The target was a tautomerase from Actinomycetota. Its binding site spanned a helical surface and neighboring loops, mixing nonpolar side chains with many acidic ones.

Target sequence: MPSLQLDVATAPDRETQRELAGTLTAIYAEVMDAPPEIVTVAIREAGVWRDGEPSALLMCDVRRGRSVETRAELARRLVAACEAVLGAGYVKVEFTQHAGDEMWHPHLGGFNQDWPDH

The starting design, an 84-residue minibinder: HLSFEEEAARIQARFERAVRNGDAGLAALYLALLFLLRKRARAAGEPPELQEELERIYEEYRRRYRPLAERVDAERRARGGYWN

Modelled complex:
């Protein structure tokens, strides 16, 4: 099940974090054609640097099988939401991709190698 | 610089368009921007009538967002959407 992990130099207050997490979840569900309840969003304040300046990093940990085009659309929309809500000038996106036997879910039967990758 | 009223009007127009298009993800973005505008107006000390109007708009759009999100999720489940 996917996770969206945002590290940002200055995190907003908890209410704003909750609102942003809901927005990122809705975007993921729409673009990836996935139920929103399987999405986990982490928002962390951390020392993130790009070319010597404070920055932000969004790690998208997703199931294998989505096309480059779909993942590019996801990245564009997630970045737009982060920039709009955080006021951030630059958000780097990276993807990690996993098969069904690399993602364990205590309330959805643990591993499930039979789930579609697409 | 846009006034708070002008920003609100822009966000509302975009939210309405997202709802008409059935785009729950984009609607959620504009709802979040309206949430933030409300907080900014309060922090800036804007007149109470404006703060109350922003609150009314936000609550109305939050109520409208939920059935859109539920309908989109139901349609996804009906077509066997992805679990990843």
């Amino acid at each position: 099940m996917p996770s969206l992990q945002l590290d940002v130099a200055t995190a907003p207050d908890r209410e704003t974090q909750r609102e942003l997490a809901g927005t990122l979840t809705a975007i993921y569900a729409e673009v990836m054609d996935a139920p929103p309840e399987i999405v986990t969003v982490a928002i962390r304040e951390a020392g993130v640097w790009r070319d010597g300046e404070p920055s932000a990093l969004l790690m998208c940990d997703v199931r294998r099988g989505r096309s480059v085009e779909t993942r590019a659309e996801l990245a564009r929309r997630l970045v737009a939401a982060c920039e709009a809500v955080l006021g951030a000038g630059y958000v780097k996106v990276e993807f990690t991709q996993h098969a069904g036997d690399e993602m364990w879910h205590p309330h959805l039967g643990g591993f499930n190698q039979d789930w579609p990758d697409h | 610089h846009l006034s708070f009223e002008e920003e609100a009007a822009r966000i509302q127009a975009r939210f309405e368009r997202a709802v008409r298009n059935g785009d729950a993800g984009l609607a959620a973005l504009y709802l979040a921007l309206l949430f933030l505008l409300r907080k900014r107006a309060r922090a800036a000390g804007e007149p109470p009538e404006l703060q109350e109007e922003l609150e009314r708009i936000y609550e109305e759009y939050r109520r409208r967002y939920r059935p859109l999100a539920e309908r989109v999720d139901a349609e996804r489940r009906a077509r066997g959407g992805y679990w990843n």

Nothing here was measured; every structure and every effect is a prediction.

At the start, the binder's second helix lay against the target's helices, from E15 to T23 and from A81 to V85. Its third helix and tail met the target's D33 to E37 stretch. Each candidate was made from the best design so far, the incumbent, and compared with it. Mutations always refer to the binder.

The first candidate, F35M, K39R and R77K, was predicted to bind worse. In the binder's second helix, F35 had rested against target E15 and E19, and K39 had formed salt bridges with target D13 and E15. Binder R77, in the third helix, had paired with target E37. Both charges were conserved, yet no reliable pose emerged, and no single mutation could be blamed.

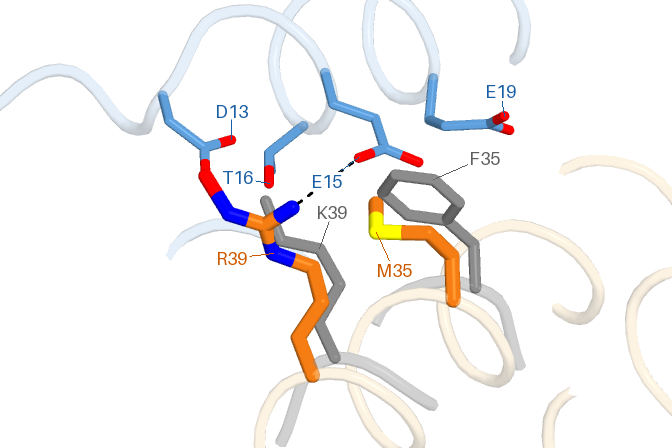
K39R and F35M near target D13, E15, T16 and E19, with old side chains gray, new ones orange and target residues blue. Dashes in these pictures mark polar contacts in a single prediction; the description keeps to bonds found in a majority of the models.

L31F, L33E and K39Q together were computed to be unfavorable. Binder L31 had only grazed target E19, while L33 had leaned on target A84. The candidate put a charge at that nonpolar contact and removed the one facing target D13 and E15. Either could have contributed to its uncertain placement.

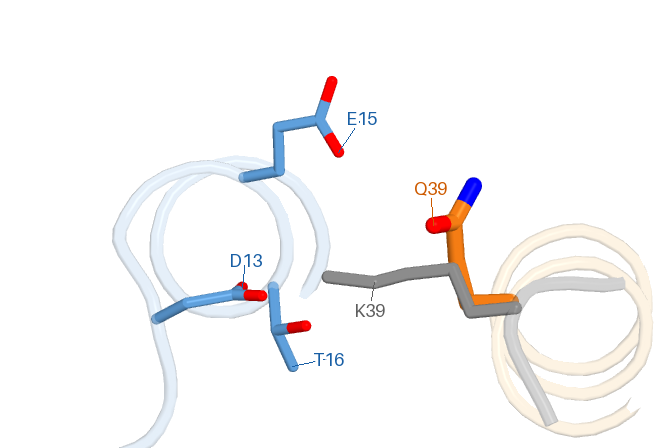
K39Q overlaid on the earlier pose, with target D13, E15 and T16.

Combining D23W, G25K and W83M was predicted to weaken binding. Binder D23, in a loop, lost the charge that had paired with target R77. G25, which had skimmed target A26, I27, E30 and R77, gained a long side chain, and the tail lost the ring that had covered target P35. The complex could not be modelled convincingly.

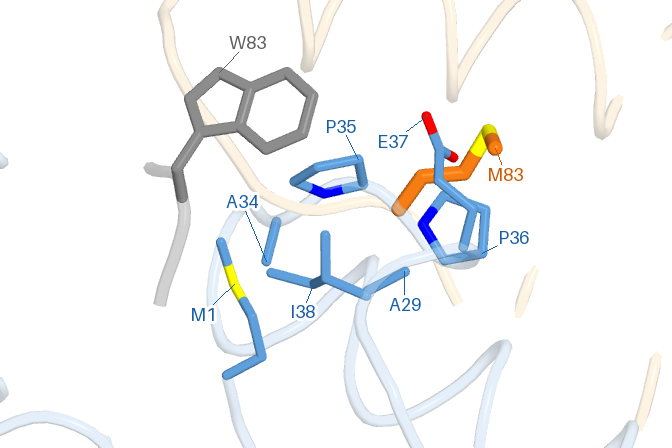
W83M overlaid on the earlier pose, with target residues including A34, P35 and P36.

L29Q alone was predicted to be deleterious. This second-helix leucine had nestled against target T23 and A81, whereas glutamine gave no dependable pose. A polar amide probably suited this largely nonpolar surface poorly.

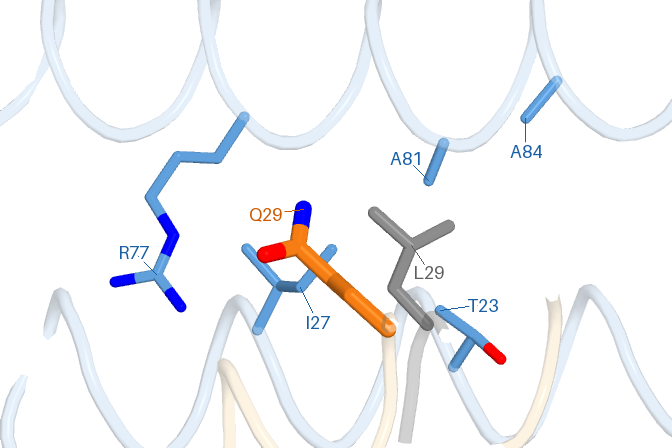
L29Q near target T23, I27, A81 and A84.

The A32D candidate was predicted to bind worse. Binder A32, a turn further along, had touched target E19, and with aspartate the binder's position became uncertain. Repulsion between the acids and the cost of burying a charge were plausible causes.

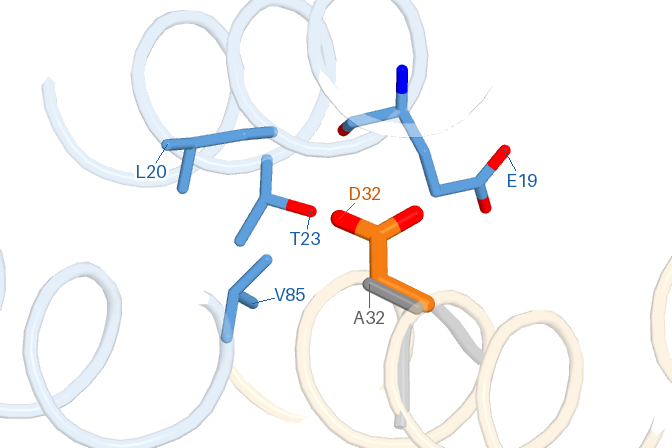
A32D overlaid on the earlier pose, with target E19, L20, T23 and V85.

D23E was predicted to be neutral. Binder D23 had been attracted to target R77 but also sat near the like charge of target E30. The longer glutamate made no lasting contact, and the binder adopted a different pose, so the tie did not show that the two acids did the same job.

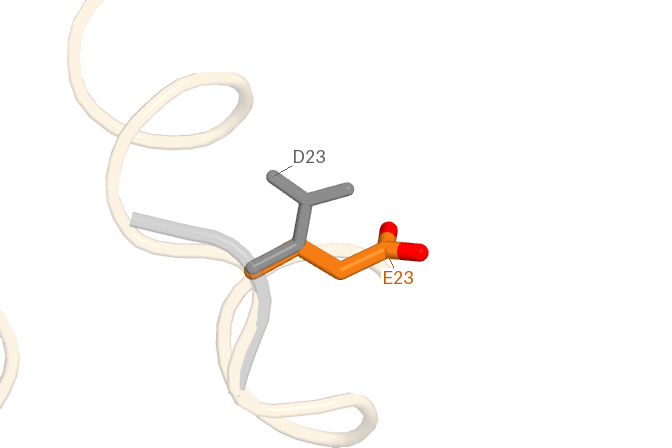
D23E with the old binder overlaid on the new pose, where no target residue is near enough to draw.

G81S, Y82M and W83R, all in the tail, were likewise computed to be neutral. Binder G81 had brushed target D33, and W83 had lain on target P35. Y82 had made a backbone hydrogen bond with target D33 and contacted R66 and H118. None of the replacements engaged the target steadily, and again the pose changed. The starting design remained the incumbent.

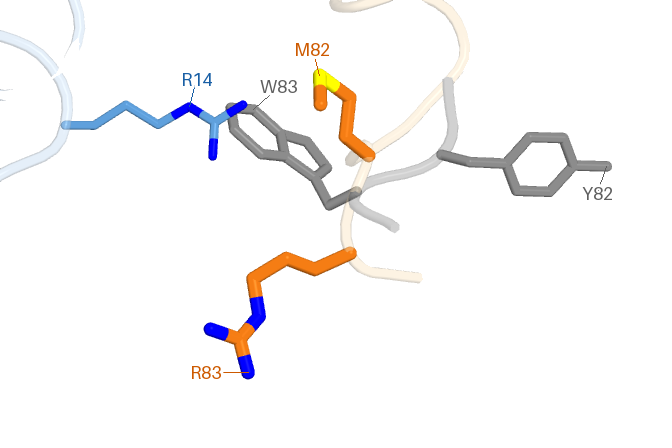
Y82M and W83R with the old binder overlaid on the new pose, near target R14.

L31F, now on its own, was predicted to be deleterious. No credible pose was found, which the leucine's marginal contact with target E19 did not explain. This mutation might therefore have accounted for the second candidate's result too.

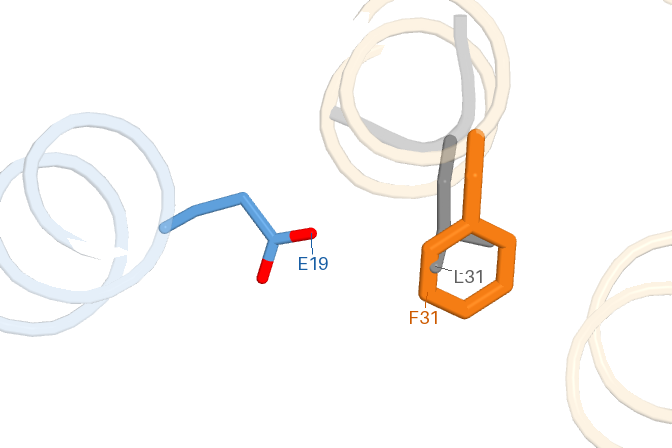
L31F overlaid on the earlier pose, with target E19.

A32L was predicted to strengthen binding greatly. Where alanine had reached only target E19, leucine also met L20, T23, A81 and V85, spanning both target helices. It apparently filled a hydrophobic hollow that alanine left empty and aspartate suited badly.

Nearby contacts shifted as well. Binder L29 traded target T23 for A80, while binder D23 and L26 settled against target E30 and R77, respectively. Binder A28 lost its backbone hydrogen bond to target T23, and binder L33 left target A84. This candidate became the incumbent.

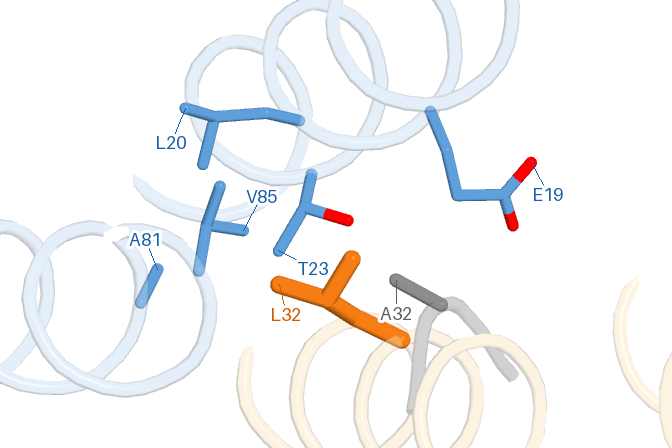
A32L among target E19, L20, T23, A81 and V85.

On that background, F35M, Y58N and Y82Q were computed to be strongly unfavorable. Binder F35 had covered target E15, T16 and E19, but methionine kept only E19. In the third helix, N58 lost the tyrosine's hydrogen bond to target E19. Q82 merely skirted the target's D33 region, without the former backbone hydrogen bond. Binder L32 also slipped off target A81. Replacing three aromatic rings seemed to thin the interface, though their separate effects were unknown.

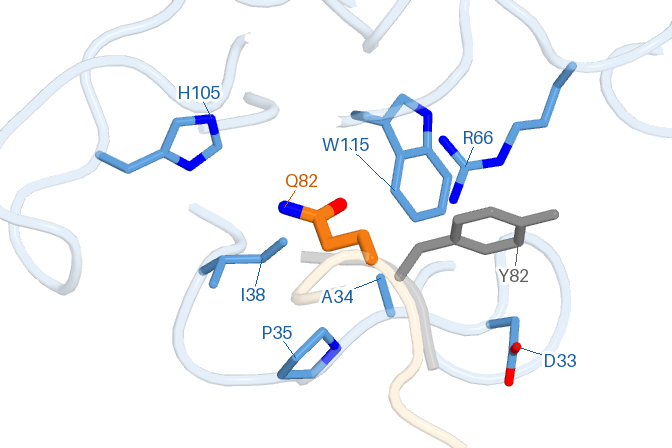
Y82Q near target residues including D33, A34, P35 and R66.

The candidate with L26I, L32A and K39E was predicted to bind far worse. It altered the binder leucine lying on target R77, undid the beneficial change at position 32, and set an acid opposite target D13 and E15. No trustworthy pose remained. Losing L32 probably mattered, given the earlier comparison, and charge repulsion may have added to the cost.

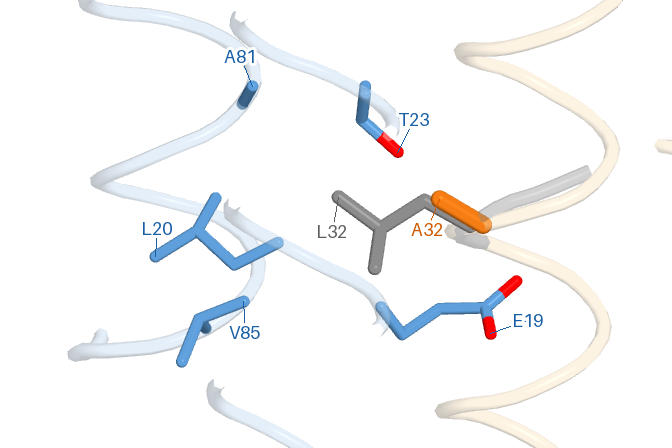
L32A overlaid on the earlier pose, with target E19, L20, T23, A81 and V85.

L26P, L36F and R77A were predicted to be highly deleterious. Proline could have disturbed the binder's second helix beside target R77. Phenylalanine might have crowded target A84 and V85, where binder L36 had fitted, and alanine could not keep the salt bridge to target E37. Without a reliable pose, these remained possibilities.

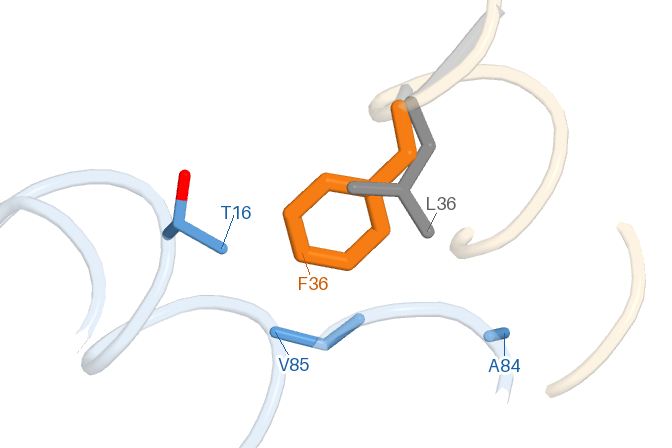
L36F overlaid on the earlier pose, with target T16, A84 and V85.

L29E, K39R and R79Y were predicted to weaken binding sharply, and the binder could not be placed with confidence. Binder L29 had lain on target A80 and A81, an unpromising setting for a charge, as the glutamine result also suggested. The candidate additionally altered the partner of target D13 and E15 and removed the third-helix arginine that had paired with target D33.

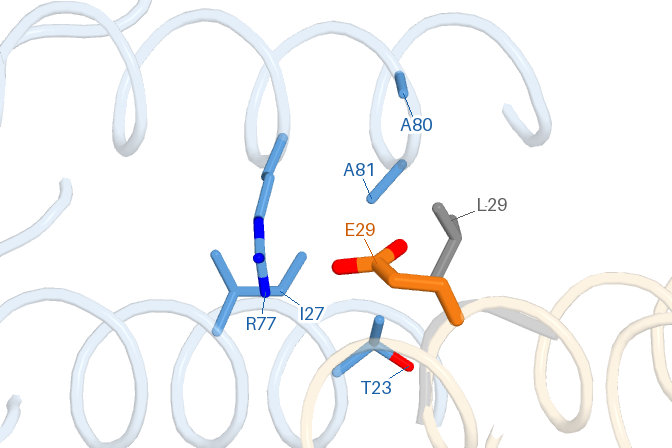
L29E overlaid on the earlier pose, with target residues including A80 and A81.

G25S, L36F and Y82E were computed to be very unfavorable. They enlarged a glycine close to the target's surface, repeated the bulky substitution at target A84 and V85, and put an acid where the tail had met target D33 and R66. Crowding or repulsion might explain the absence of a settled pose.

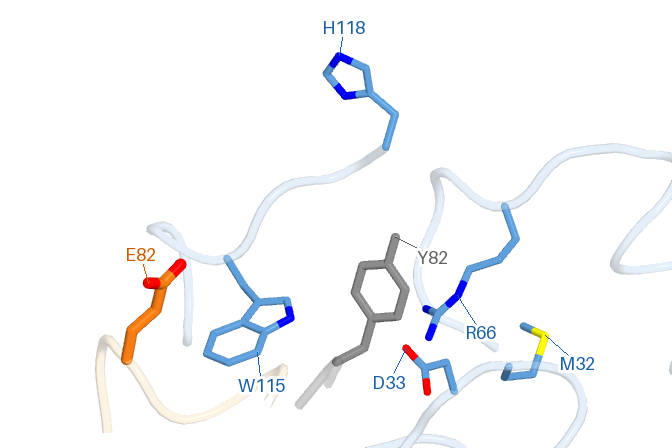
Y82E overlaid on the earlier pose, with target residues including D33 and R66.

With A28I, F35D and Y82F, the design was predicted to bind much worse. Binder A28 had sat against target T23, perhaps with little room for isoleucine. Aspartate replaced a ring with a negative charge beside target E15 and E19, a more obvious liability than removing the tail tyrosine's hydroxyl near target D33 and R66. No dependable pose was available to check this reasoning.

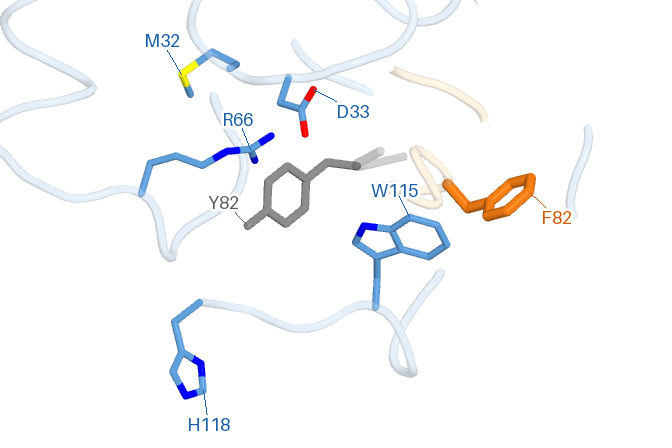
Y82F overlaid on the earlier pose, with target residues including D33 and R66.

A24I, L29F and Y58F were predicted to be beneficial. At the start of the second helix, binder A24 had hardly touched target E30, whereas I24 and its neighbor G25 now hydrogen-bonded to it through their backbones. F29 kept the nonpolar contact with target A80 and A81. F58 gave up the hydrogen bond to target E19, which was evidently dispensable in this combination.

Binder R76 gained a salt bridge to target E30 but lost a hydrogen bond to the backbone of target A34. Binder D73 reached target P36, while binder L26 and A28 lost their packing. Better engagement of target E30 may have helped, but no mutation could be credited alone. This candidate became the incumbent.

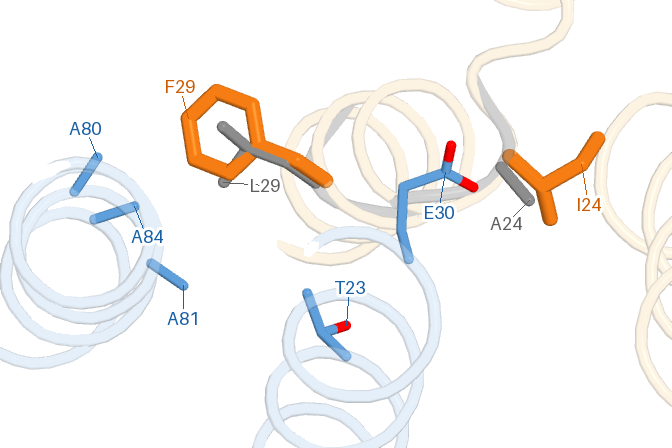
L29F and A24I near target T23, E30, A80, A81 and A84.

W83Y was predicted to be neutral. The tail tryptophan had by then come to rest on target M1 and H105, whereas tyrosine only brushed target P116. Those tryptophan contacts apparently contributed little, and the incumbent was retained.

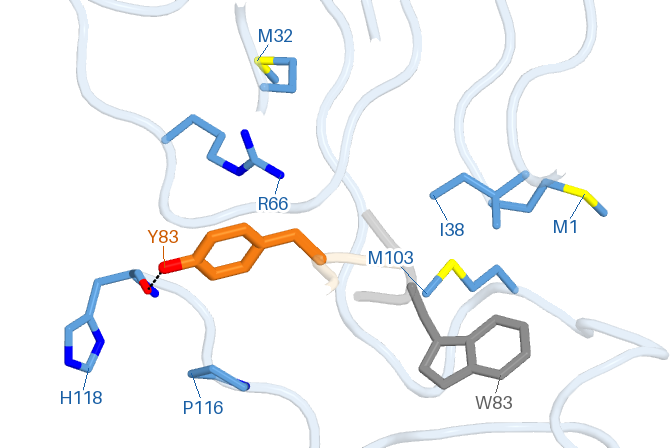
W83Y near target residues including M1, H105 and P116.

The best design overall carried A24I, L29F, A32L and Y58F. It was predicted to bind far better than the start, with a confidently modelled interface.

Final sequence: HLSFEEEAARIQARFERAVRNGDIGLAAFYLLLLFLLRKRARAAGEPPELQEELERIFEEYRRRYRPLAERVDAERRARGGYWN

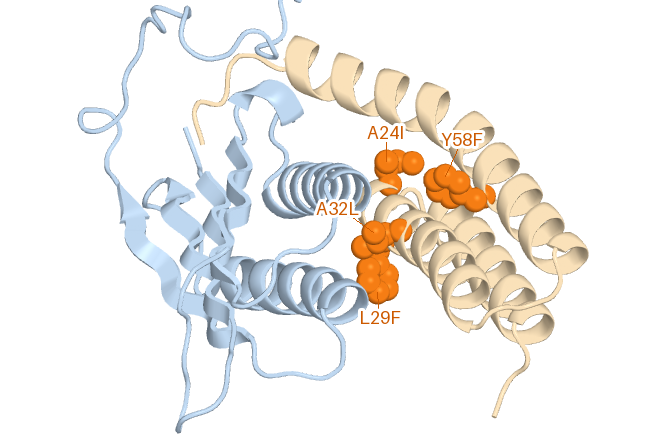
The final complex, with the target pale blue, the binder pale orange and side chains differing from the start as orange spheres.

Above all, the predictions favored a nonpolar face on the binder's second helix. The clearest preference was for leucine at position 32, reaching target L20, T23, A81 and V85. Position 29 suited leucine or phenylalanine against target A80 and A81. Binder F35 and L36 extended this face, although neither was tested alone.

Around that face, the favored design met target acids with basic side chains: binder R38 at E15, K39 at D13 and E15, R76 at E30 and D33, R77 at E37, and R79 at D33. The backbone of binder positions 24 and 25 also engaged target E30, while tail position 83 accepted either tryptophan or tyrosine.

The predictions argued against a polar side chain at binder position 29, an acid at 32 and phenylalanine at 31. Replacing binder F35, L36 or K39 also looked risky, though that evidence came only from combined mutations.